The starting design was a 113-residue nanobody directed against a site-specific integrase from Enterococcus. The structures and binding outcomes described here all came from computation, and none was measured.

Target sequence: MKKKKTTVDFWTKEEFEKVISTFYIDDLYQHCGFICIWLLFMTGMRLGEATALSWKDIDFENKNLRVNKPLYYKNAKTYEFVEPKTASSIRTIEQDDDTITFLKDWKERQDSIGGMSFVLSYNGIPTQKYTIRHIMRRHATIAGVHIIRIHGLDIVMLLCLYHSERMHFELRRD

Starting nanobody, numbered sequentially along its chain: QVQLQESGGGLVQAGGSLRLSCAASGNTGFLLYVGWYRQAPGKEREFVAAIYIFGTTKYADSVKGRFTISRDNAKNTVYLQMNSLKPEDTAVYYCASYRGRYWGQGTQVTVSS

Backbone model:
Amino acid sequence: MKKKKTTVDFWTKEEFEKVISTFYIDDLYQHCGFICIWLLFMTGMRLGEATALSWKDIDFENKNLRVNKPLYYKNAKTYEFVEPKTASSIRTIEQDDDTITFLKDWKERQDSIGGMSFVLSYNGIPTQKYTIRHIMRRHATIAGVHIIRIHGLDIVMLLCLYHSERMHFELRRD
Amino acid sequence: QVQLQESGGGLVQAGGSLRLSCAASGNTGFLLYVGWYRQAPGKEREFVAAIYIFGTTKYADSVKGRFTISRDNAKNTVYLQMNSLKPEDTAVYYCASYRGRYWGQGTQVTVSS
């Protein structure tokens, strides 16, 4: 007899607030880490989609972002875009004012050190998926909240936020 | 860089009210967490209240029901409304961000009997 009980890994609104409060965003690397975690939880996009996000995909005036292609890293410094598997993978996500403000601040900081094409970059190349997983684990531990596990390639927990009393991920299989 | 500026302190009679402000310039990062602390002469600095970015609040037991912390993200400002003030609330009040990494210069609150 198999157990059908699935643990739903999520952070409550209060847990997420604690996690993001652990970032010292005056440090460049930690600022990038904050943006990574914020975007993943506010948009629910897959990790590969987030690492591929470029500033061309952000419409600050209309407060939306376009999701179109994931990245693959071939090695530590080499990456390529992978074609989306279906047209339904290409989508536009509306953003709240806080997200737009944080993205503007982050872009201004990148610009002050020469500018970058990718949103999730502190050094000019896209931040690797394993780095983002490490950041999530580290900051959850610092905040004293449970660690959210990411299973499989590009499986991202969905966060139900901001207009809700509750935030949560849903594990997406496959 | 983050710079914090407290204001709103002063002299008030017991039972009165004051509203403290903590304003930050040019950096929205302080909005993630802001705490108020106070220090009376000869005593250790103590926690008063804190607010997180989505409005979750924490209060020291000594101020619950009398003090209210709030935020205005558009102005990069956090407020501490202090009602029903008592002489034991007399202290220098500090705001802090990044969980105590950055501090303002403090504002004096004096409550007379």

The nanobody sat across several target helices and an adjoining loop. In CDR2, I53 rested on the target's W38 and F102, while F54 lay against K13, F16, E17, W38 and M42. The backbone of F54 and G55, along with T56, hydrogen-bonded to the target's E17. In CDR1, L32 met the target's I20 and F34, and T28 hydrogen-bonded to D105. CDR3 used Y98, R101 and Y102 to cover the target loop from Y24 to D26.

## Design 1: L32Y and F54K

Introducing L32Y and F54K sharply lowered predicted binding. The variant had no reliable pose, so its contacts were unknown. Both original side chains had rested on hydrophobic target residues. A larger, more polar tyrosine may have fitted poorly against I20 and F34, and lysine may have brought an unwelcome charge near W38. The starting design remained the current lead.

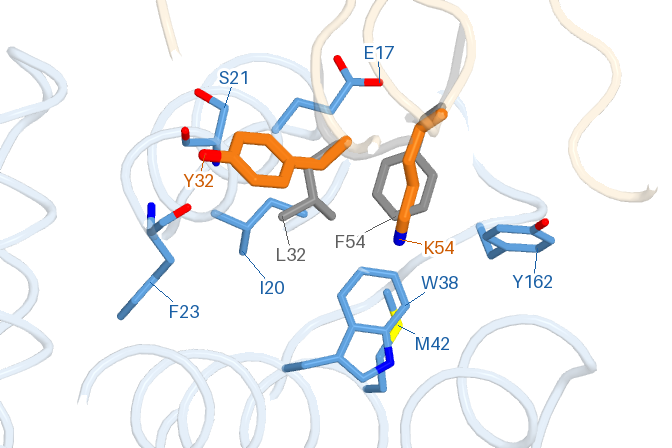
F54K and L32Y overlaid on the starting pose near the target's E17, I20 and W38, with old side chains gray, new ones orange and target residues blue. The close-ups each come from a single predicted structure, whose polar contacts are dashed; the description keeps to bonds found in a majority of the models.

## Design 2: Y33R and R101A

The predicted outcome of Y33R with R101A was a much less stable complex, again without a dependable pose. Y33 had only grazed the target's S21, whereas R101 had lain against Y24 and formed a salt bridge with D26. Alanine could not supply that reach or charge, though the new arginine may also have been responsible.

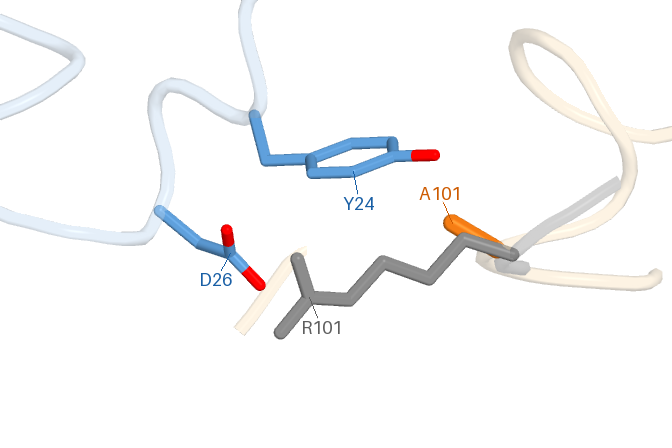
R101A overlaid on the starting pose beside the target's Y24 and D26.

## Design 3: L31R

L31R in the binder likely made it better than the current lead. The CDR1 leucine had made no consistent contact, but arginine formed a salt bridge with the target's D98. Its long, positive side chain apparently put an idle position to work by reaching an acid on the neighboring helix. This design became the current lead.

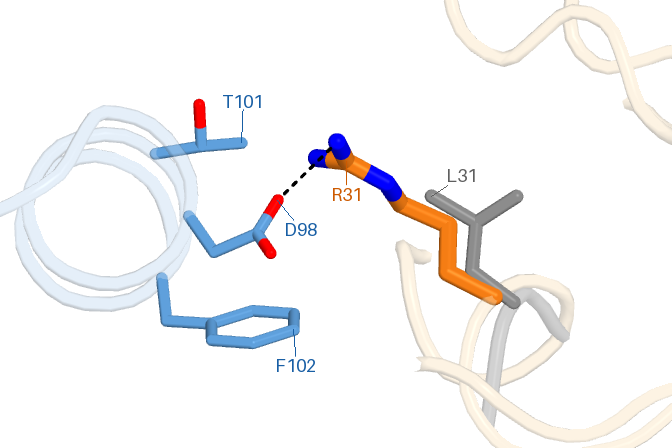
L31R with the target's D98, T101 and F102.

## Design 4: G29Q

Basically, G29Q left predicted binding where it was. Glycine had just brushed the target's I25, while glutamine leaned on it and hydrogen-bonded to the backbone of F23 and I25. Elsewhere, the binder's Y98 gained contact with T22 and its Y102 stopped packing against D26. New hydrogen bonds must repay the cost of displacing water, and these may only have broken even. The mutation was not kept.

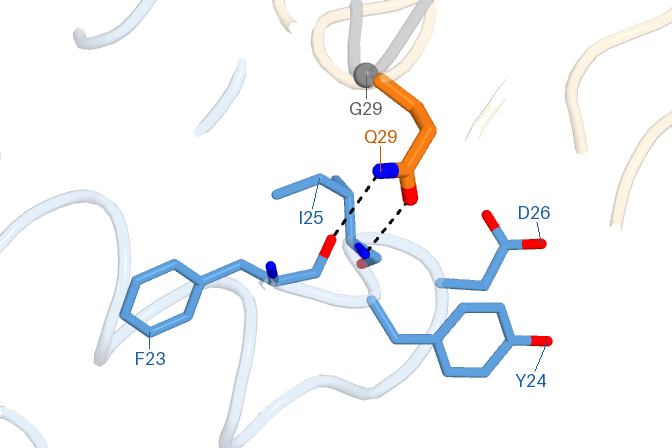
G29Q along the target loop from F23 to D26.

## Design 5: F54S and Y102F

Introducing F54S and Y102F greatly reduced predicted binding and left no credible pose. Serine was probably too small and polar to replace a ring that had covered the target's F16 and W38. The binder's Y102 also gave up the hydroxyl that could hydrogen-bond to the target's D26, and this design alone could not separate the two effects.

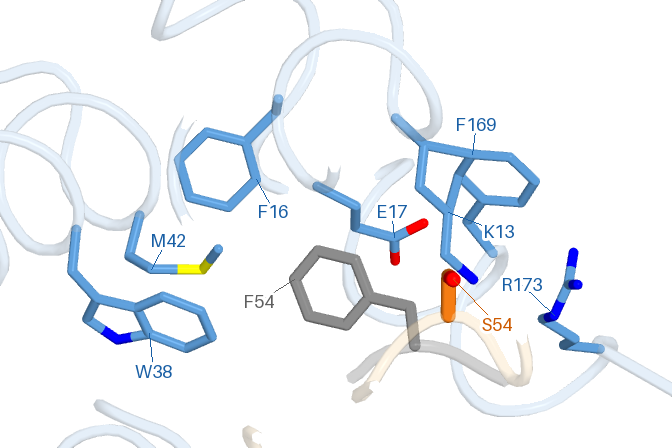
F54S among the target's K13, F16, E17, W38 and M42.

## Design 6: Y33D and R101Y

The computed outcome of Y33D with R101Y was a strongly destabilized complex. Locally, little changed: position 33 still skimmed the target's S21, and position 101 still met Y24. However, the binder's L32, Y52 and T56 lost their packing against I20, K18 and E14, respectively. That suggested a wider shift in how the nanobody sat, with neither mutation identifiable as the cause.

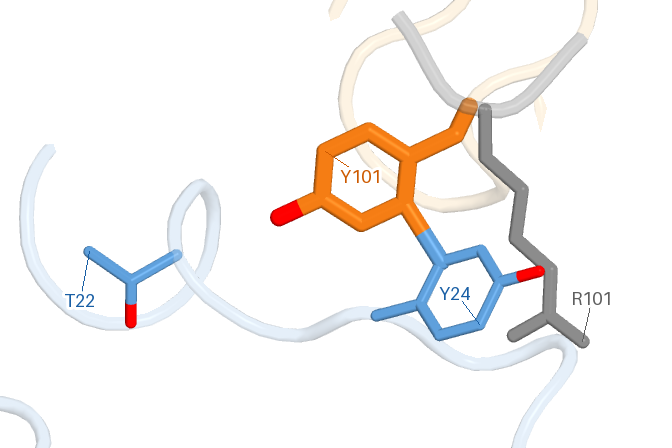
R101Y near the target's T22 and Y24, with the old binder overlaid on the new pose.

## Design 7: Y98H and R101V

With Y98H and R101V, the binder was likely poorer than the current lead. Both new side chains still touched the target's Y24, but histidine lost the contact with I25 that tyrosine had made. A smaller, more polar ring may have covered this loop less well, although valine's shorter reach and missing charge could also have mattered.

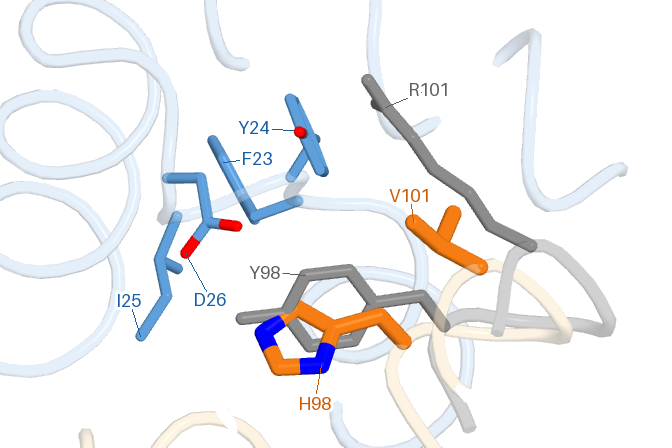
Y98H and R101V facing the target's F23, Y24, I25 and D26.

## Design 8: Y52H and Y98V

Basically, Y52H and Y98V pushed predicted binding far downward, and no convincing pose emerged. Y52 had lain across the target's E17, K18 and S21, while Y98 had covered Y24 and I25. Shrinking both side chains may have weakened the fit on the helix and the loop at once.

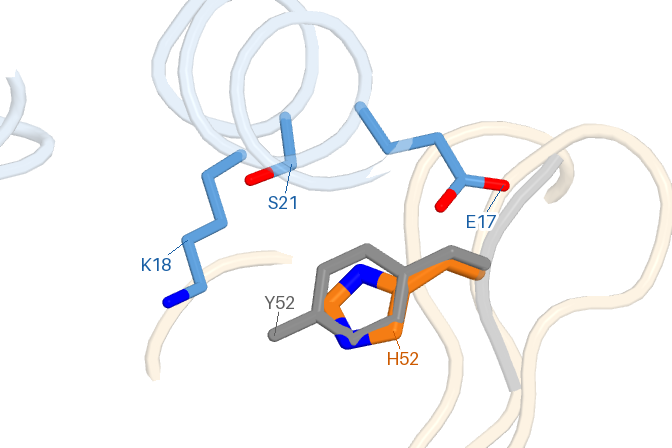
Y52H overlaid on the earlier pose beside the target's E17, K18 and S21.

## Design 9: I53F and F54D

Introducing I53F and F54D caused a large drop in predicted binding, leaving the pose uncertain. Both original residues had pressed against the target's W38. Phenylalanine may have crowded the space between W38 and F102, while aspartate would have placed a negative charge on a hydrophobic patch next to the acidic E17.

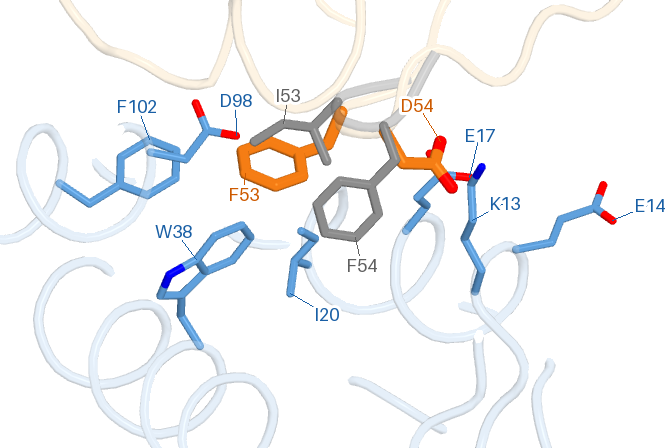
F54D and I53F overlaid on the earlier pose near the target's E17, W38 and F102.

## Design 10: T56P and Y98L

The modelled outcome of T56P with Y98L was a far less stable complex with no trustworthy pose. T56 had touched the target's E14 and hydrogen-bonded to E17. Proline has neither a hydroxyl nor a backbone NH to donate, and it may have distorted CDR2. Leucine also removed the flat ring that had rested on the target's Y24 and I25.

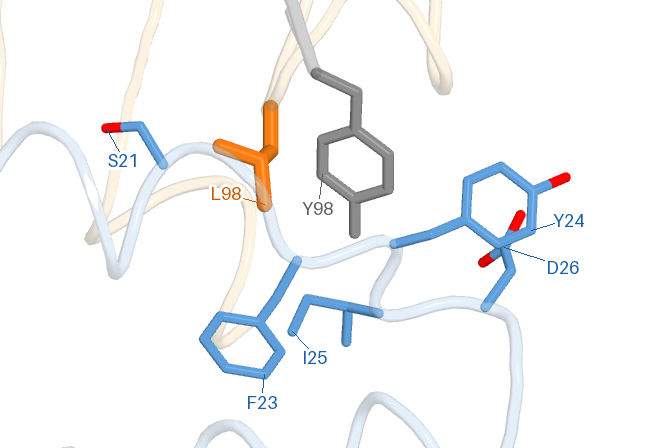
Y98L beside the target's S21 and the loop from F23 to D26.

## Design 11: I53N and R99A

I53N and R99A likely made the binder much poorer than the current lead, and its position on the target was unresolved. Asparagine put a polar amide where isoleucine had met the target's W38 and F102, plausibly a costly exchange. Alanine also removed the long side chain that had reached the target's S21, so the loss could have been shared.

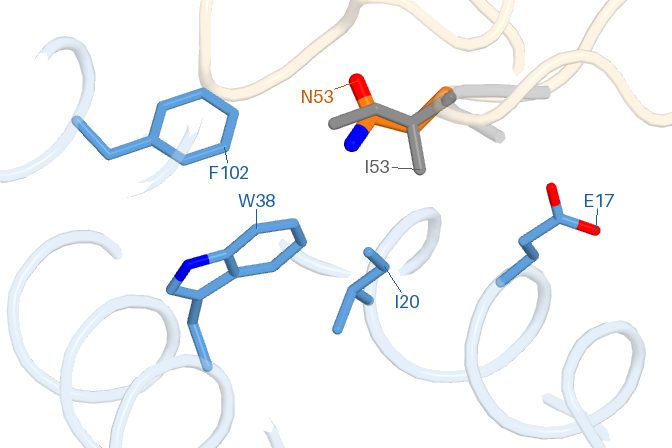
I53N overlaid on the earlier pose near the target's I20, W38 and F102.

## Design 12: Y98F

Basically, Y98F moved predicted binding nowhere. Phenylalanine preserved the contacts with the target's Y24 and I25 and also touched D26. The hydroxyl therefore seemed dispensable. Together with the losses in designs carrying histidine, valine or leucine here, this suggested that a large hydrophobic ring mattered, though those designs all had a second mutation. The current lead kept its tyrosine.

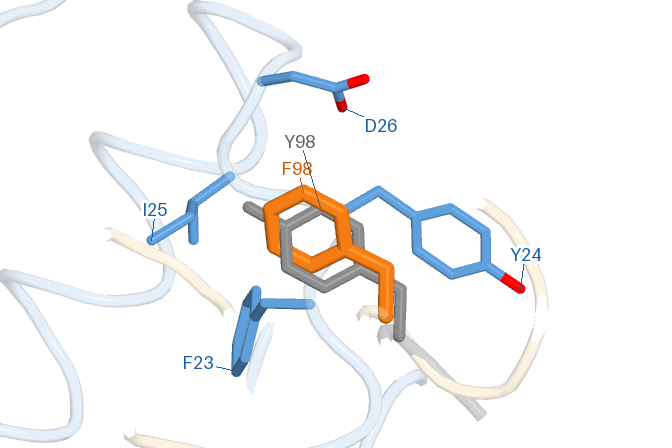
Y98F against the target's F23, Y24, I25 and D26.

## Design 13: T56N

Introducing T56N lowered predicted binding. Asparagine still hydrogen-bonded to the target's E17 and now packed against it, but the contact with E14 disappeared. Threonine's compact, branched shape apparently served both glutamates better, so preserving the hydrogen bond was not enough. T56 stayed.

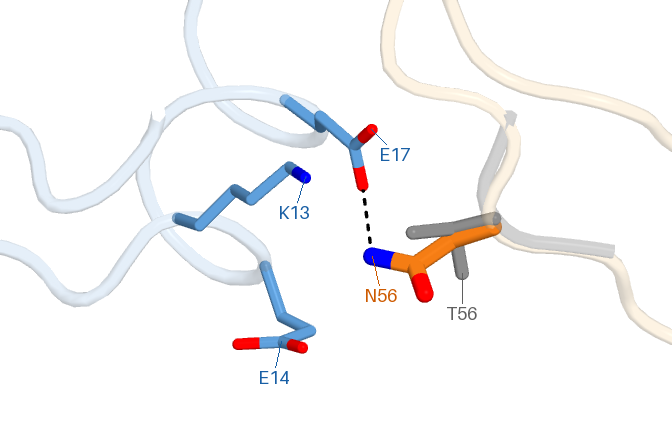
T56N near the target's K13, E14 and E17.

## Design 14: T28I and F54L

The predicted outcome of T28I with F54L was a more stable complex. I28 gave up threonine's hydrogen bond to the target's D105, but packed against that residue, kept F102 and reached I25. L54 retained the current lead's contacts, including the backbone hydrogen bond to E17, and added the target's M42 and Y162.

Nearby, the binder's L32, Y33 and I53 gained packing against F23, S21 and I20, respectively, while Y52 lost K18. Closer hydrophobic packing was a plausible explanation, but neither mutation was tried alone. Both were carried into the new current lead.

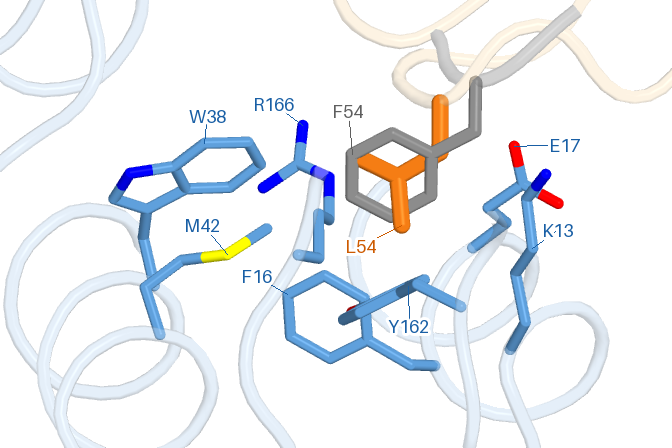
F54L among the target's K13, F16, E17, W38, M42 and Y162.

## Design 15: R101K

R101K in the binder left it likely on par with the current lead. Lysine lay against the target's Y24 just as arginine had. Both offer a long, flexible side chain with a positive tip, so arginine's particular headgroup seemed unnecessary. The mutation was not adopted.

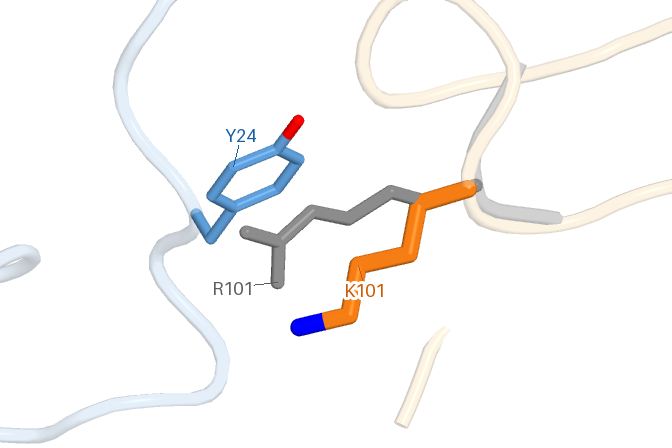
R101K beside the target's Y24.

## Design 16: R99K and Y102F

Basically, R99K and Y102F left predicted binding level. Lysine only grazed the target's S21. The new phenylalanine stayed against Y24 but lost tyrosine's hydrogen bonds to Y24 and D26, along with its packing on D26.

Other contacts shifted, perhaps in compensation. The binder's I28 traded I25 for F34, L32 picked up I25, and Y98 hydrogen-bonded to the I25 backbone, while Q1 lost its bond to D26. The tolerance of Y102F here pointed toward F54S as the likelier problem in design 5. Neither mutation was kept.

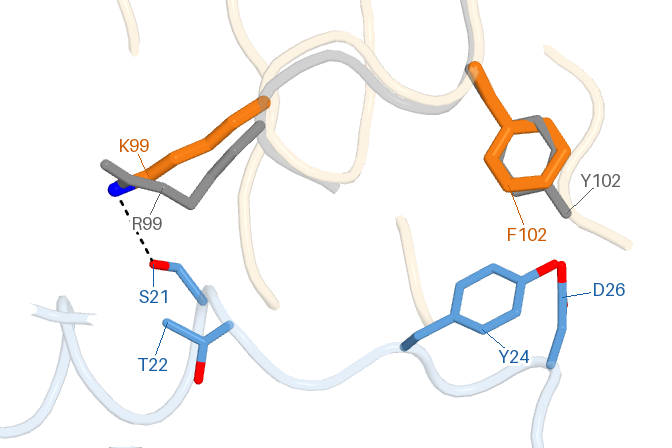
Y102F and R99K near the target's S21, T22, Y24 and D26.

## What the predictions favor

The best design overall was design 14, which carried T28I, L31R and F54L and was predicted to bind far better than the starting nanobody, with a confidently modelled interface.

Its sequence: QVQLQESGGGLVQAGGSLRLSCAASGNIGFRLYVGWYRQAPGKEREFVAAIYILGTTKYADSVKGRFTISRDNAKNTVYLQMNSLKPEDTAVYYCASYRGRYWGQGTQVTVSS

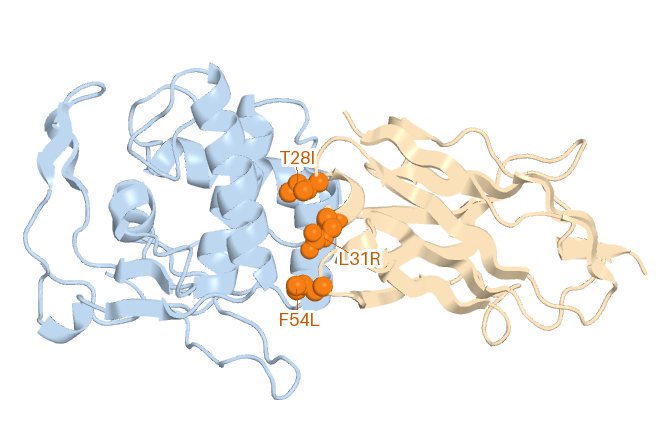
The whole final complex, with the target pale blue, the binder pale orange and the side chains that differ from the start as orange spheres.

The predictions favored a hydrophobic center, with the binder's L32, I53 and L54 covering the target's F16, I20, F34 and W38, and I28 extending toward I25 and F102. Position 54 did not need to be aromatic, but every design with a polar or charged residue at 53 or 54 fared badly, always alongside another mutation.

Around that center, they favored arginine at binder position 31 to pair with the target's D98, and threonine at 56 to meet E14 and E17, with the CDR2 backbone also bonding to E17. On the target's Y24 to D26 loop, tyrosine or phenylalanine served at binder positions 98 and 102, and arginine or lysine at 101.

The changes to avoid were polar groups in the center, asparagine or proline at 56 and, more tentatively, smaller side chains at 52 and 98 or charged replacements for Y33. Extra hydrogen bonds to the target loop did not by themselves improve predicted binding.